# Edits to a minibinder against a DUF1826 domain protein

The target is the DUF1826 domain-containing protein from Gemmata sp. JC673, possibly only one domain of it. The binder is a 64-residue minibinder.

Target sequence: MTTAPAALHTPVWDYAAVAAFDRSTEDALLIERSPLPEVAGAMRAARVHDWRSSVNAADINGKVAAGLAALGLDCPPLAADIATVARSFLAQFAAPAASLRIEVVTTSTCPKFHCDNIRVRVVATYHGPGTEYVATAAPGDVRAAPTGALLFLKGHKHPTHADAVLHRSPTVPAGEKRLCVVLDI

Starting binder sequence: MTYDELRDTFRRLFGEVFNIEEYEVRRYADGERSPLNVDGEEFEIRRIDRGDDDYEYELRRLRR

In silico complex, binder last:
């Protein structure tokens, strides 16, 4: 008798948690999610490249497809998850558009701890090491978002930004690639 | 052009929400990243050093 449960990736966007975060003086929120198992195989053909766009509710699917194609990523579950995350992000903040970045990298692209001049970011690492962040009150305690997680970050333009968190791109181990997706408003 | 002018150029072309920070522009200009790709168009950014404190940039759309 074999009872192996299917590994289900269920992206969970918790609207209440993100709304509470948005109202709070917390500058970071981590929502853990299981990684998409299909991504590792797709990474073999991935090009080291960084692709950017602005997206709205009407063009998310097309833009995500174009970005993944530019990166050599043929992975329908990945496209669906990015589109879901982008759509949820726009809806959560009632934003008409967001900045979207999809990147495959072999180095740390932003190696110094910093805060960006945006309102809110959500970042997801789909393969490889996750974004690193610290509380400014305890800068020696570096945390990393697990692969698959959603990390929300307030930027300098956020009304309740408290200068409480800095973040950076991680070092990528030699011979490996990191896939990262960022949405900003 | 200045960083502000470069940022405003991208916002006019690709929407007001488009975000690129000056520290990112500098890394592109220093050759530390692949050319900037926006919506399938690639841009080369070169630094024009006018003095120690004055950073200006040249933006060039790449051709085939």
């Amino acid at each position: 008798m074999t009872t192996a449960p299917a590994a289900l990736h269920t992206p969970v966007w918790d609207y209440a948690a993100v709304a509470a975060f948005d109202r709070s003086t917390e500058d970071a929120l981590l929502i853990e999610r299981s990684p998409l198992p299909e991504v590792a195989g797709a990474m073999r053909a991935a090009r080291v490249h960084d692709w950017r766009s602005s997206v709205n509710a009407a063009d998310i699917n097309g833009k995500v497809a174009a970005g993944l194609a530019a990166l050599g990523l043929d992975c329908p579950p990945l496209a669906a998850d990015i589109a879901t995350v982008a759509r949820s992000f726009l809806a959560q903040f009632a934003a008409p558009a967001a900045s979207l970045r999809i990147e495959v990298v072999t180095t740390s692209t932003c190696p110094k701890f910093h805060c960006d001049n945006i309102r809110v970011r959500v970042v997801a690492t789909y393969h490889g090491p996750g974004t690193e962040y610290v509380a400014t009150a305890a800068p020696g305690d570096v945390r990393a978002a697990p692969t698959g997680a959603l990390l929300f970050l307030k930027g300098h333009k956020h009304p309740t930004h408290a200068d409480a968190v800095l973040h950076r791109s991680p070092t990528v181990p030699a011979g490996e690639k990191r896939l990262c997706v960022v949405l900003d408003i | 052009m200045t960083y502000d002018e470069l940022r405003d150029t991208f916002r006019r072309l690709f929407g007001e929400v488009f975000n690129i920070e000056e520290y990112e522009v500098r890394r592109y200009a220093d050759g530390e990243r692949s050319p900037l790709n926006v919506d399938g168009e690639e841009f080369e950014i070169r630094r024009i050093d006018r003095g120690d404190d004055d950073y200006e940039y040249e933006l060039r759309r790449l051709r085939r």

No one has measured binding here: the structures, and the effects of the edits, all come from a structure prediction model.

## The site

The middle of the target's site is a strand, H49 to S54, with R52 near its center. Around R52 the charges are mixed: D50 and E103 are acidic, while R101 and R121 are basic. To one side lies a small greasy patch, A97 and A98, with I185 nearby. To another lies a loop running from T109 to N117, and K63 sits on a neighboring helix.

The starting binder met this surface with three segments. The end of its first helix and the loop after it (F14 to E21) covered S54, the alanines and R52. Its second helix (Y23, E24, R27) faced R52 and the T109 to N117 loop. Its first strand and the following turn (R33 to D39) ran along H49 to S53. Each mutant below was compared with the running best, which at first was this starting design.

## F18W and N37L

It was binding to the target that was assessed for the F18W, N37L mutant, and it was predicted to bind less strongly than the running best. F18, in the loop, had packed against the target's R52; W18 still did, and reached S53 too. On the first strand, N37 had hydrogen-bonded to H49 and packed against H49 and W51. L37 kept the packing and the backbone pairing with R52 but lost the bond to H49. A plausible reason is that leucine has no polar group to replace that bond, though the two edits were not separated. The starting design remained the running best.

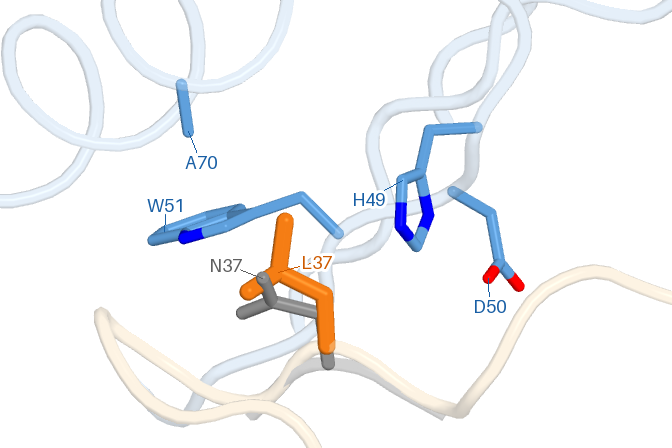
The N37L edit, with the old side chain in gray, the new one in orange and target residues H49, D50, W51 and A70 in blue. Throughout, dashed lines are the polar contacts of just the one model drawn; a bond that most other predictions lack is treated as absent in the text.

## R33E and D39L

For the R33E, D39L mutant, the interface with the target was predicted to be far worse. R33, on the first strand, had formed salt bridges with the target's D50 and E103. D39, in the turn after that strand, had paired with K63 and hydrogen-bonded to S53. The model could not place either new side chain with confidence, so there are no new contacts to read. The chemistry offers a likely reason: E33 would put a negative charge near two acids, and L39 has no charge to offer K63. Which edit did more harm is unknown. The running best was unchanged.

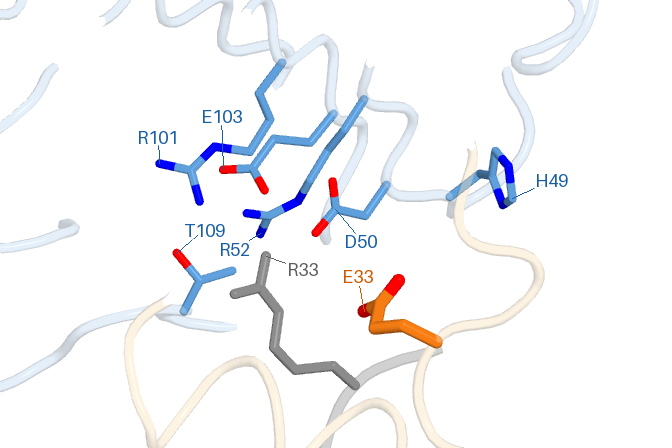
The R33E edit, with target residues H49, D50, R52, R101, E103 and T109.

## F14L and E21D

Once F14L and E21D were made, the binder was predicted to grip the target much more loosely than the running best did. F14, at the end of the first helix, touched the target through a backbone hydrogen bond to S54; L14 had no lasting contact. E21, in the loop, had packed against D116 and N117 and hydrogen-bonded to N117. The shorter D21 kept only an unfavorable closeness to D116. V17 also lost its packing on A97 and A98. Losing reach at position 21 may have contributed, but the pair cannot be untangled here. The starting design stayed in place.

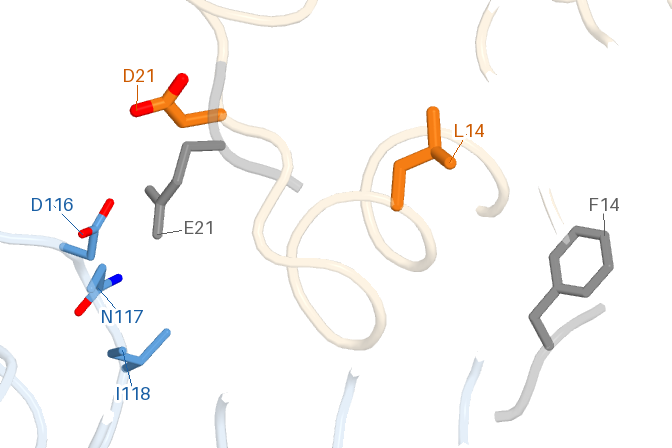
The E21D and F14L edits, with target residues D116, N117 and I118.

## E21D and E24D

It was again binding to the target that was assessed, now for the E21D, E24D mutant, which was predicted to bind about as strongly as the running best. D21 lost the N117 contacts, just as it had beside F14L. On the second helix, E24 had formed a salt bridge with the target's R52, and D24 kept it. Both edits preserve the negative charge, which may be why so little changed. The result also hints that E21D was not the main problem in the previous mutant. With no gain, the starting design was kept.

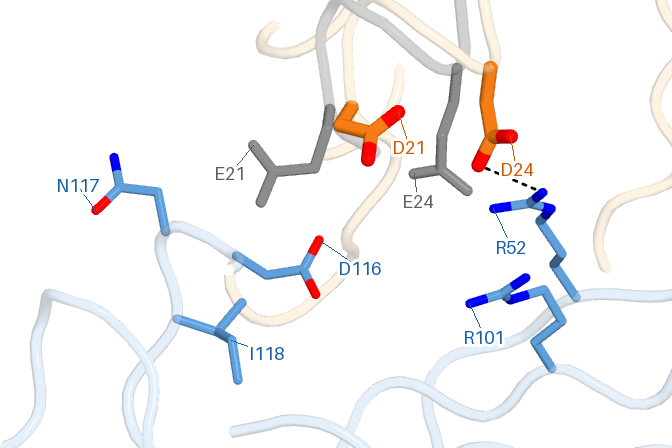
The E21D and E24D edits, with target residues R52, R101, D116, N117 and I118.

## V17D

For the V17D mutant, the interface with the target was predicted to be far worse. V17 sits in the loop after the first helix, where it had packed against the target's A97 and A98. D17 touched only A97. Nearby, F14 lost its backbone bond to S54, and N37 lost its bond to H49. With a single edit, the effect belongs to position 17: a charged side chain probably suits a patch of alanines poorly. The running best did not change.

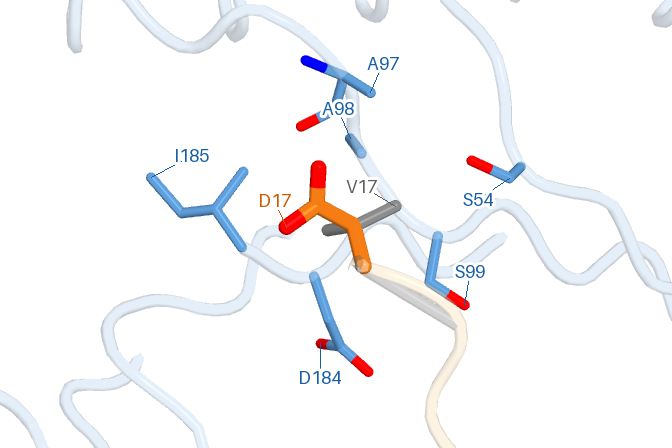
The V17D edit, with target residues S54, A97, A98, S99, D184 and I185.

## Y28L and E42M

Once Y28L and E42M were made, the binder was predicted to grip the target more tightly than the running best did. Y28, just after the second helix, had hydrogen-bonded to D50 and R52; L28 made no lasting contact. E42, on the second strand, had hydrogen-bonded to H49, and M42 packed against H49 instead. R33 also lost its salt bridge with D50. The listed contacts mostly shrank, so they do not explain the gain, and neither edit can claim it alone. Both were carried forward, making this mutant the running best.

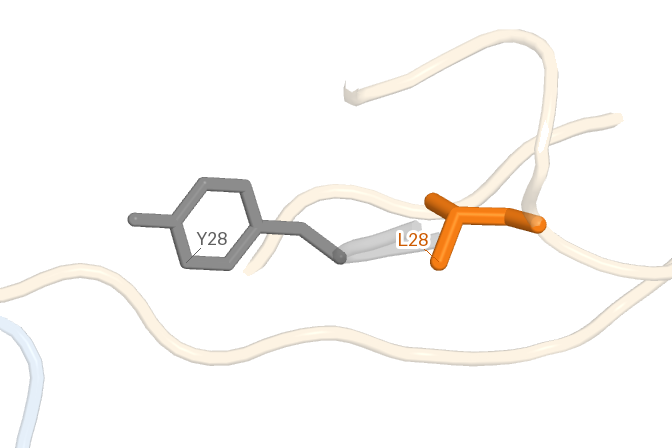
The Y28L edit, with the old binder laid onto the new pose; no target residue is close enough to be drawn.

## F14Y and V38L

In the F14Y, V38L mutant, too, it was binding to the target that was assessed, and it was predicted to bind far less strongly than the running best. Y14 kept the backbone bond to S54 that F14 had made. On the first strand, V38 had only grazed R52, while L38 packed against it. Since the contacts at both positions held or grew, they do not account for the loss. The Y28L, E42M design remained the running best.

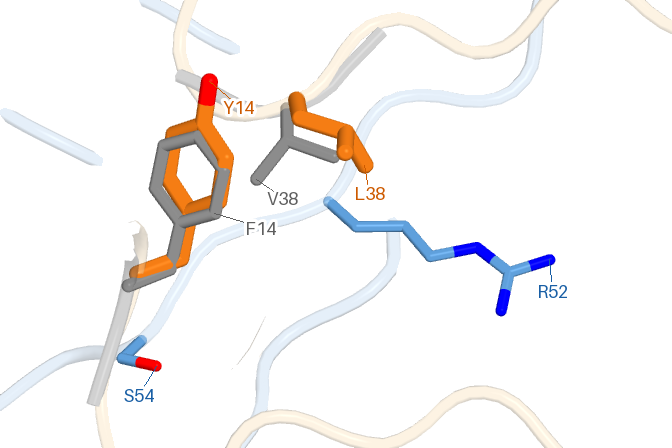
The F14Y and V38L edits, with target residues R52 and S54.

## E24R

For the E24R mutant, the interface with the target was predicted to be better. In the running best, E24 on the second helix had formed salt bridges with the target's R52 and R101. R24 reversed the charge and paired instead with D50 and E103, hydrogen-bonded to T109, and packed against T109 and C110. The cost was having R52 and R101, both like-charged, close by. A likely reason for the gain is that a long, positive side chain could serve two acids and the loop beside them. E24R joined Y28L and E42M in the new running best.

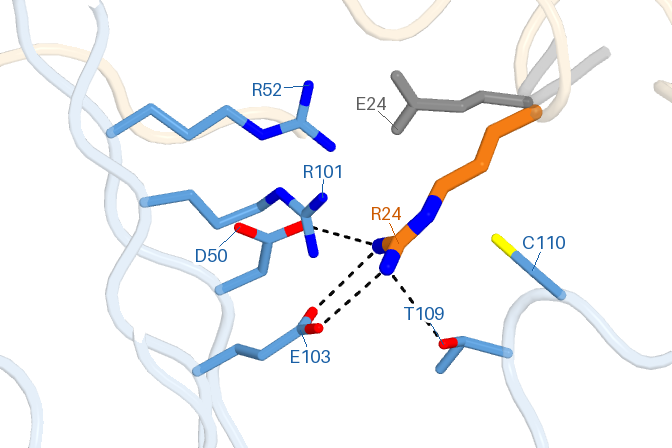
The E24R edit, with target residues D50, R52, R101, E103, T109 and C110.

## F14V

Once F14V was made, the binder was predicted to grip the target more loosely than the running best did. V14 kept the backbone bond to S54, so the direct contact at this position survived. Elsewhere, I20 lost its backbone bond to R52, and E21 exchanged packing on R52 and R101 for a salt bridge with R52. These shifts are mixed and do not clearly explain the loss. The running best kept F14.

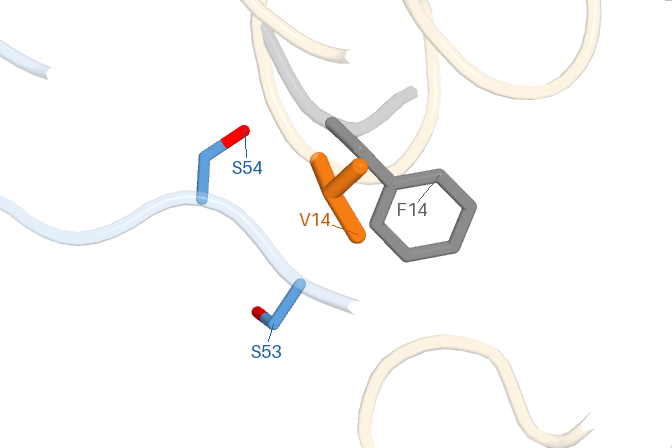
The F14V edit, with target residues S53 and S54.

## E22M

It was binding to the target that was assessed for the E22M mutant, and it was predicted to bind far less strongly than the running best. E22, at the start of the second helix, had made only marginal contact with the target's N117. M22 could not be placed with confidence. So small a contact does not explain so large a loss, and the cause stays open. E22 was retained.

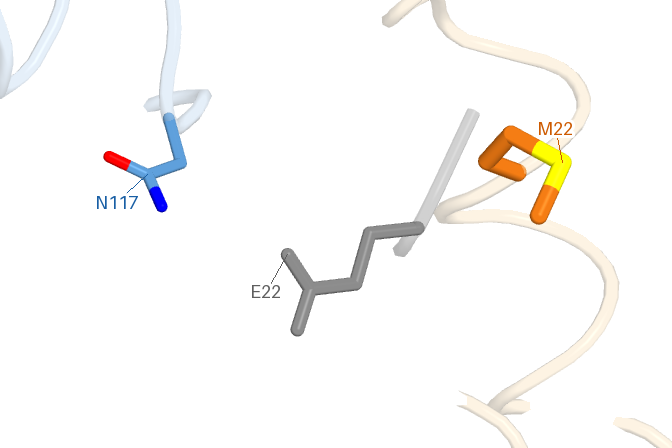
The E22M edit, with the mutant laid onto the earlier design's pose and target residue N117 drawn.

## V17D and L36I

For the V17D, L36I mutant, the interface with the target was predicted to be far worse. In the running best, V17 packed against A97, A98 and I185. D17 kept A97 and gained hydrogen bonds to S54 and the backbone of A98, but lost the packing on A98 and I185. L36, on the first strand, had packed against R52; I36 only skimmed it. The new polar bonds evidently did not make up for the change, which agrees with V17D alone on the earlier background. What L36I added is unclear. The running best stood.

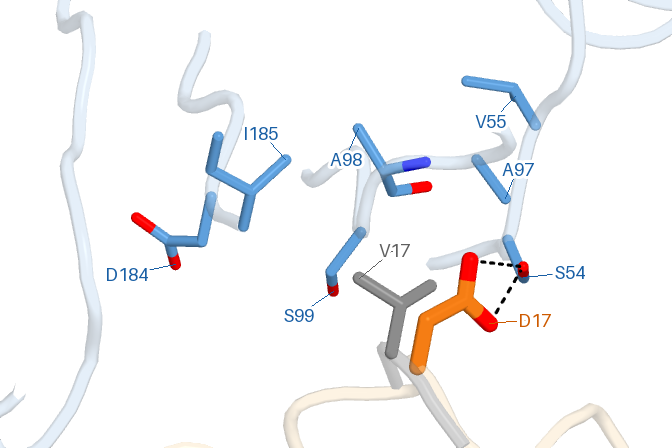
The V17D edit, with target residues S54, V55, A97, A98, S99, D184 and I185.

## V17E and F18M

Once V17E and F18M were made, the binder was predicted to grip the target much more loosely than the running best did. E17 still packed against A97 and A98 but lost I185. M18 kept F18's packing on R52 and S53 and added S54. Meanwhile, F14 and I20 lost their backbone bonds to S54 and R52. As with aspartate, a charge at position 17 may be costly beside these nonpolar residues, though F18M could share the blame. Neither edit was carried forward.

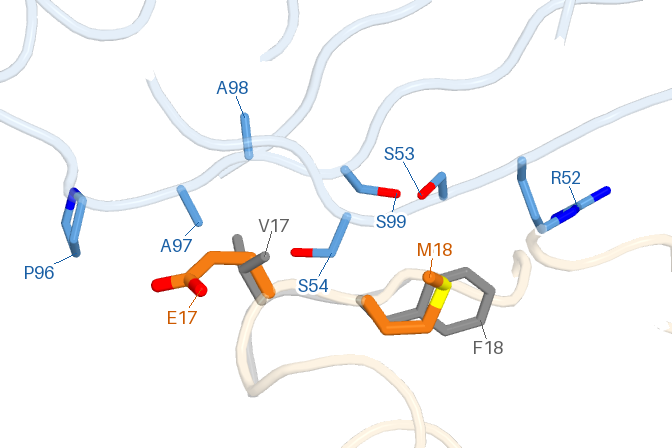
The V17E and F18M edits, with target residues R52, S53, S54, P96, A97, A98 and S99.

## F18N and R27M

It was binding to the target that was assessed for the F18N, R27M mutant, and it was predicted to bind far less strongly than the running best. F18 had packed against R52 and S53. R27, on the second helix, had packed against P111 while sitting close to the like-charged K112. Neither replacement could be placed confidently. Asparagine is smaller and more polar than phenylalanine, which may have hurt, but R27M was changed at the same time. The running best was unaltered.

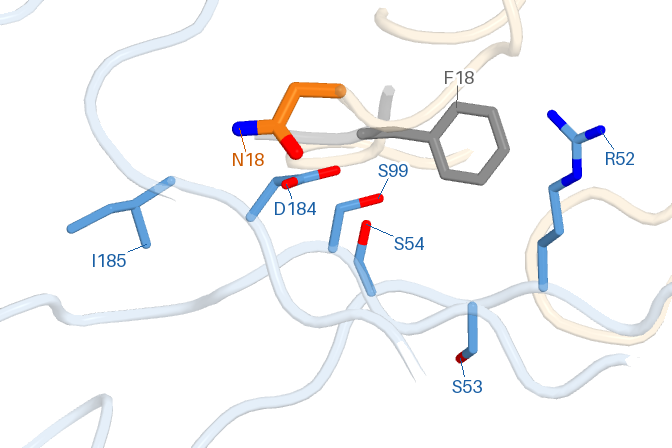
The F18N edit, with the mutant laid onto the earlier design's pose and target residues R52, S53, S54, S99, D184 and I185 drawn.

## F18T

For the F18T mutant, the interface with the target was predicted to be far worse. Here position 18 changed alone. The packing of F18 on R52 and S53 had no dependable replacement, because the model was unsure where T18 would lie. The probable reason is lost bulk: threonine is much smaller and has no aromatic ring. F18 stayed.

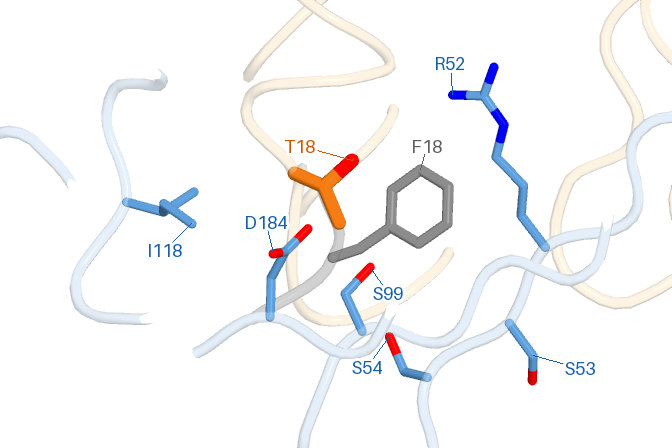
The F18T edit, with the mutant laid onto the earlier design's pose and target residues R52, S53, S54, S99, I118 and D184 drawn.

## R24K

Once R24K was made, the binder was predicted to grip the target much more loosely than the running best did. R24 had paired with D50 and E103 and reached T109 and C110; K24 held none of these contacts steadily. Lysine carries the same positive charge, so charge alone was apparently not enough. Arginine's broader, flatter charged group may matter here. R24 was kept.

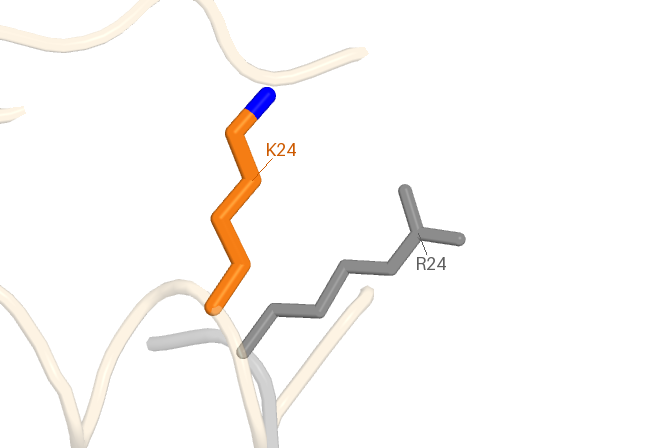
The R24K edit, with the old binder laid onto the new pose; no target residue is close enough to be drawn.

## F14M and E21M

It was binding to the target that was assessed for the F14M, E21M mutant, and it was predicted to bind far less strongly than the running best. In that design, E21 formed salt bridges with R101 and R121 and packed against R52 and R101, despite the nearby acids D116 and D184. Neither methionine could be placed with confidence. M21 has no charge to offer the arginines, a likely part of the loss, but F14M may have contributed. Both original residues remained.

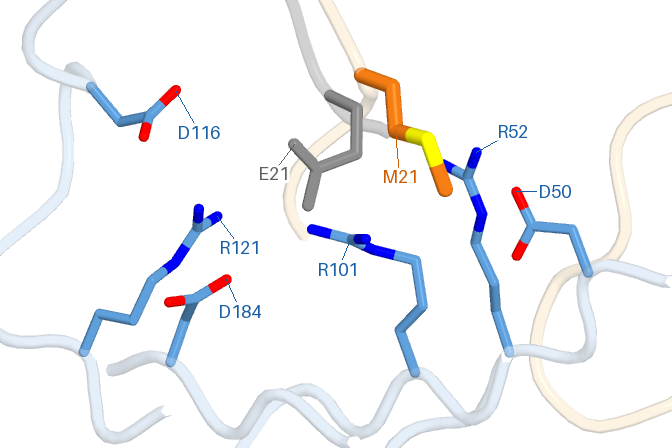
The E21M edit, with the mutant laid onto the earlier design's pose and target residues D50, R52, R101, D116, R121 and D184 drawn.

## D39S

For the D39S mutant, the interface with the target was predicted to be far worse. S39 kept the backbone pairing with R52 and the hydrogen bond to S53, but lost D39's salt bridge with K63 and its packing on S53 and K63. Serine is smaller and uncharged, so the missing partner for K63 is the likeliest reason. The running best kept D39.

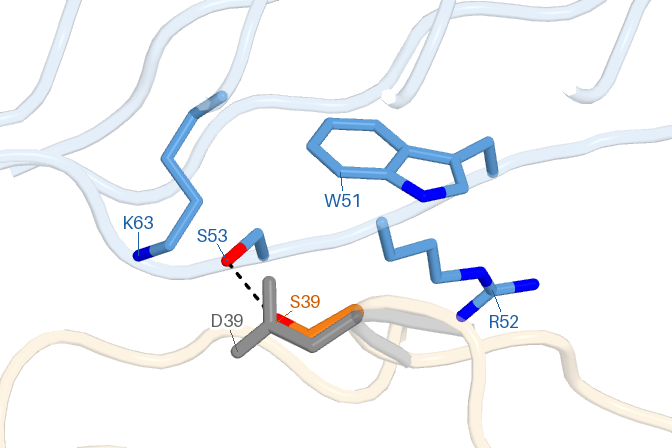
The D39S edit, with target residues W51, R52, S53 and K63.

## The final design

The overall best was the E24R mutant, which also carried Y28L and E42M. It was predicted to bind far more strongly than the starting design, with a confidently modelled interface.

Final binder sequence: MTYDELRDTFRRLFGEVFNIEEYRVRRLADGERSPLNVDGEMFEIRRIDRGDDDYEYELRRLRR

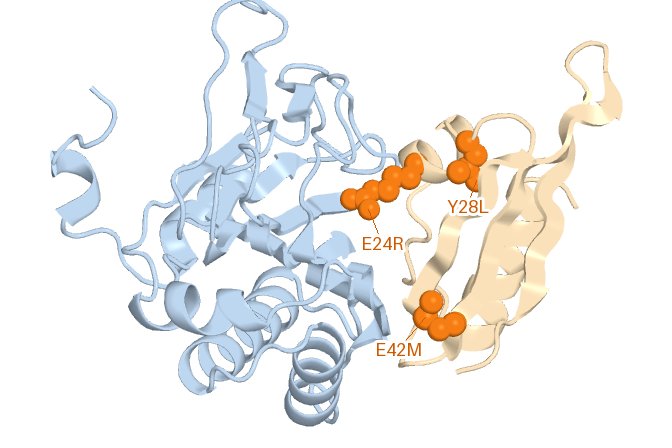
The whole final complex, with the target in pale blue, the binder in pale orange and the side chains that differ from the start as orange spheres.

## What this target wants from a binder

The predictions favor a small nonpolar side chain at position 17, against A97, A98 and I185. Acids there fared badly each time, including aspartate on its own. At position 18 they favor phenylalanine over R52 and S53: threonine alone was far worse, and the other replacements also lost, though always alongside a second edit.

At position 24 they favor arginine, which can pair with D50 and E103 and reach T109 and C110. Glutamate was weaker, and lysine did not substitute for arginine. At position 39 they favor aspartate, which answers K63 while staying bonded to S53. An acid at position 21 appears useful near R101 and R121, but the evidence comes from paired edits.

F14 is best left alone. Valine by itself was worse, and leucine, tyrosine and methionine all lost in paired edits, yet the contacts do not say why. E22 also deserves caution, for an equally unexplained reason. Leucine at 28 and methionine at 42 are favored only as a pair.

Overall, the predictions advise against placing charge on the alanine patch, shrinking F18, or removing the charges that answer K63, D50 and E103.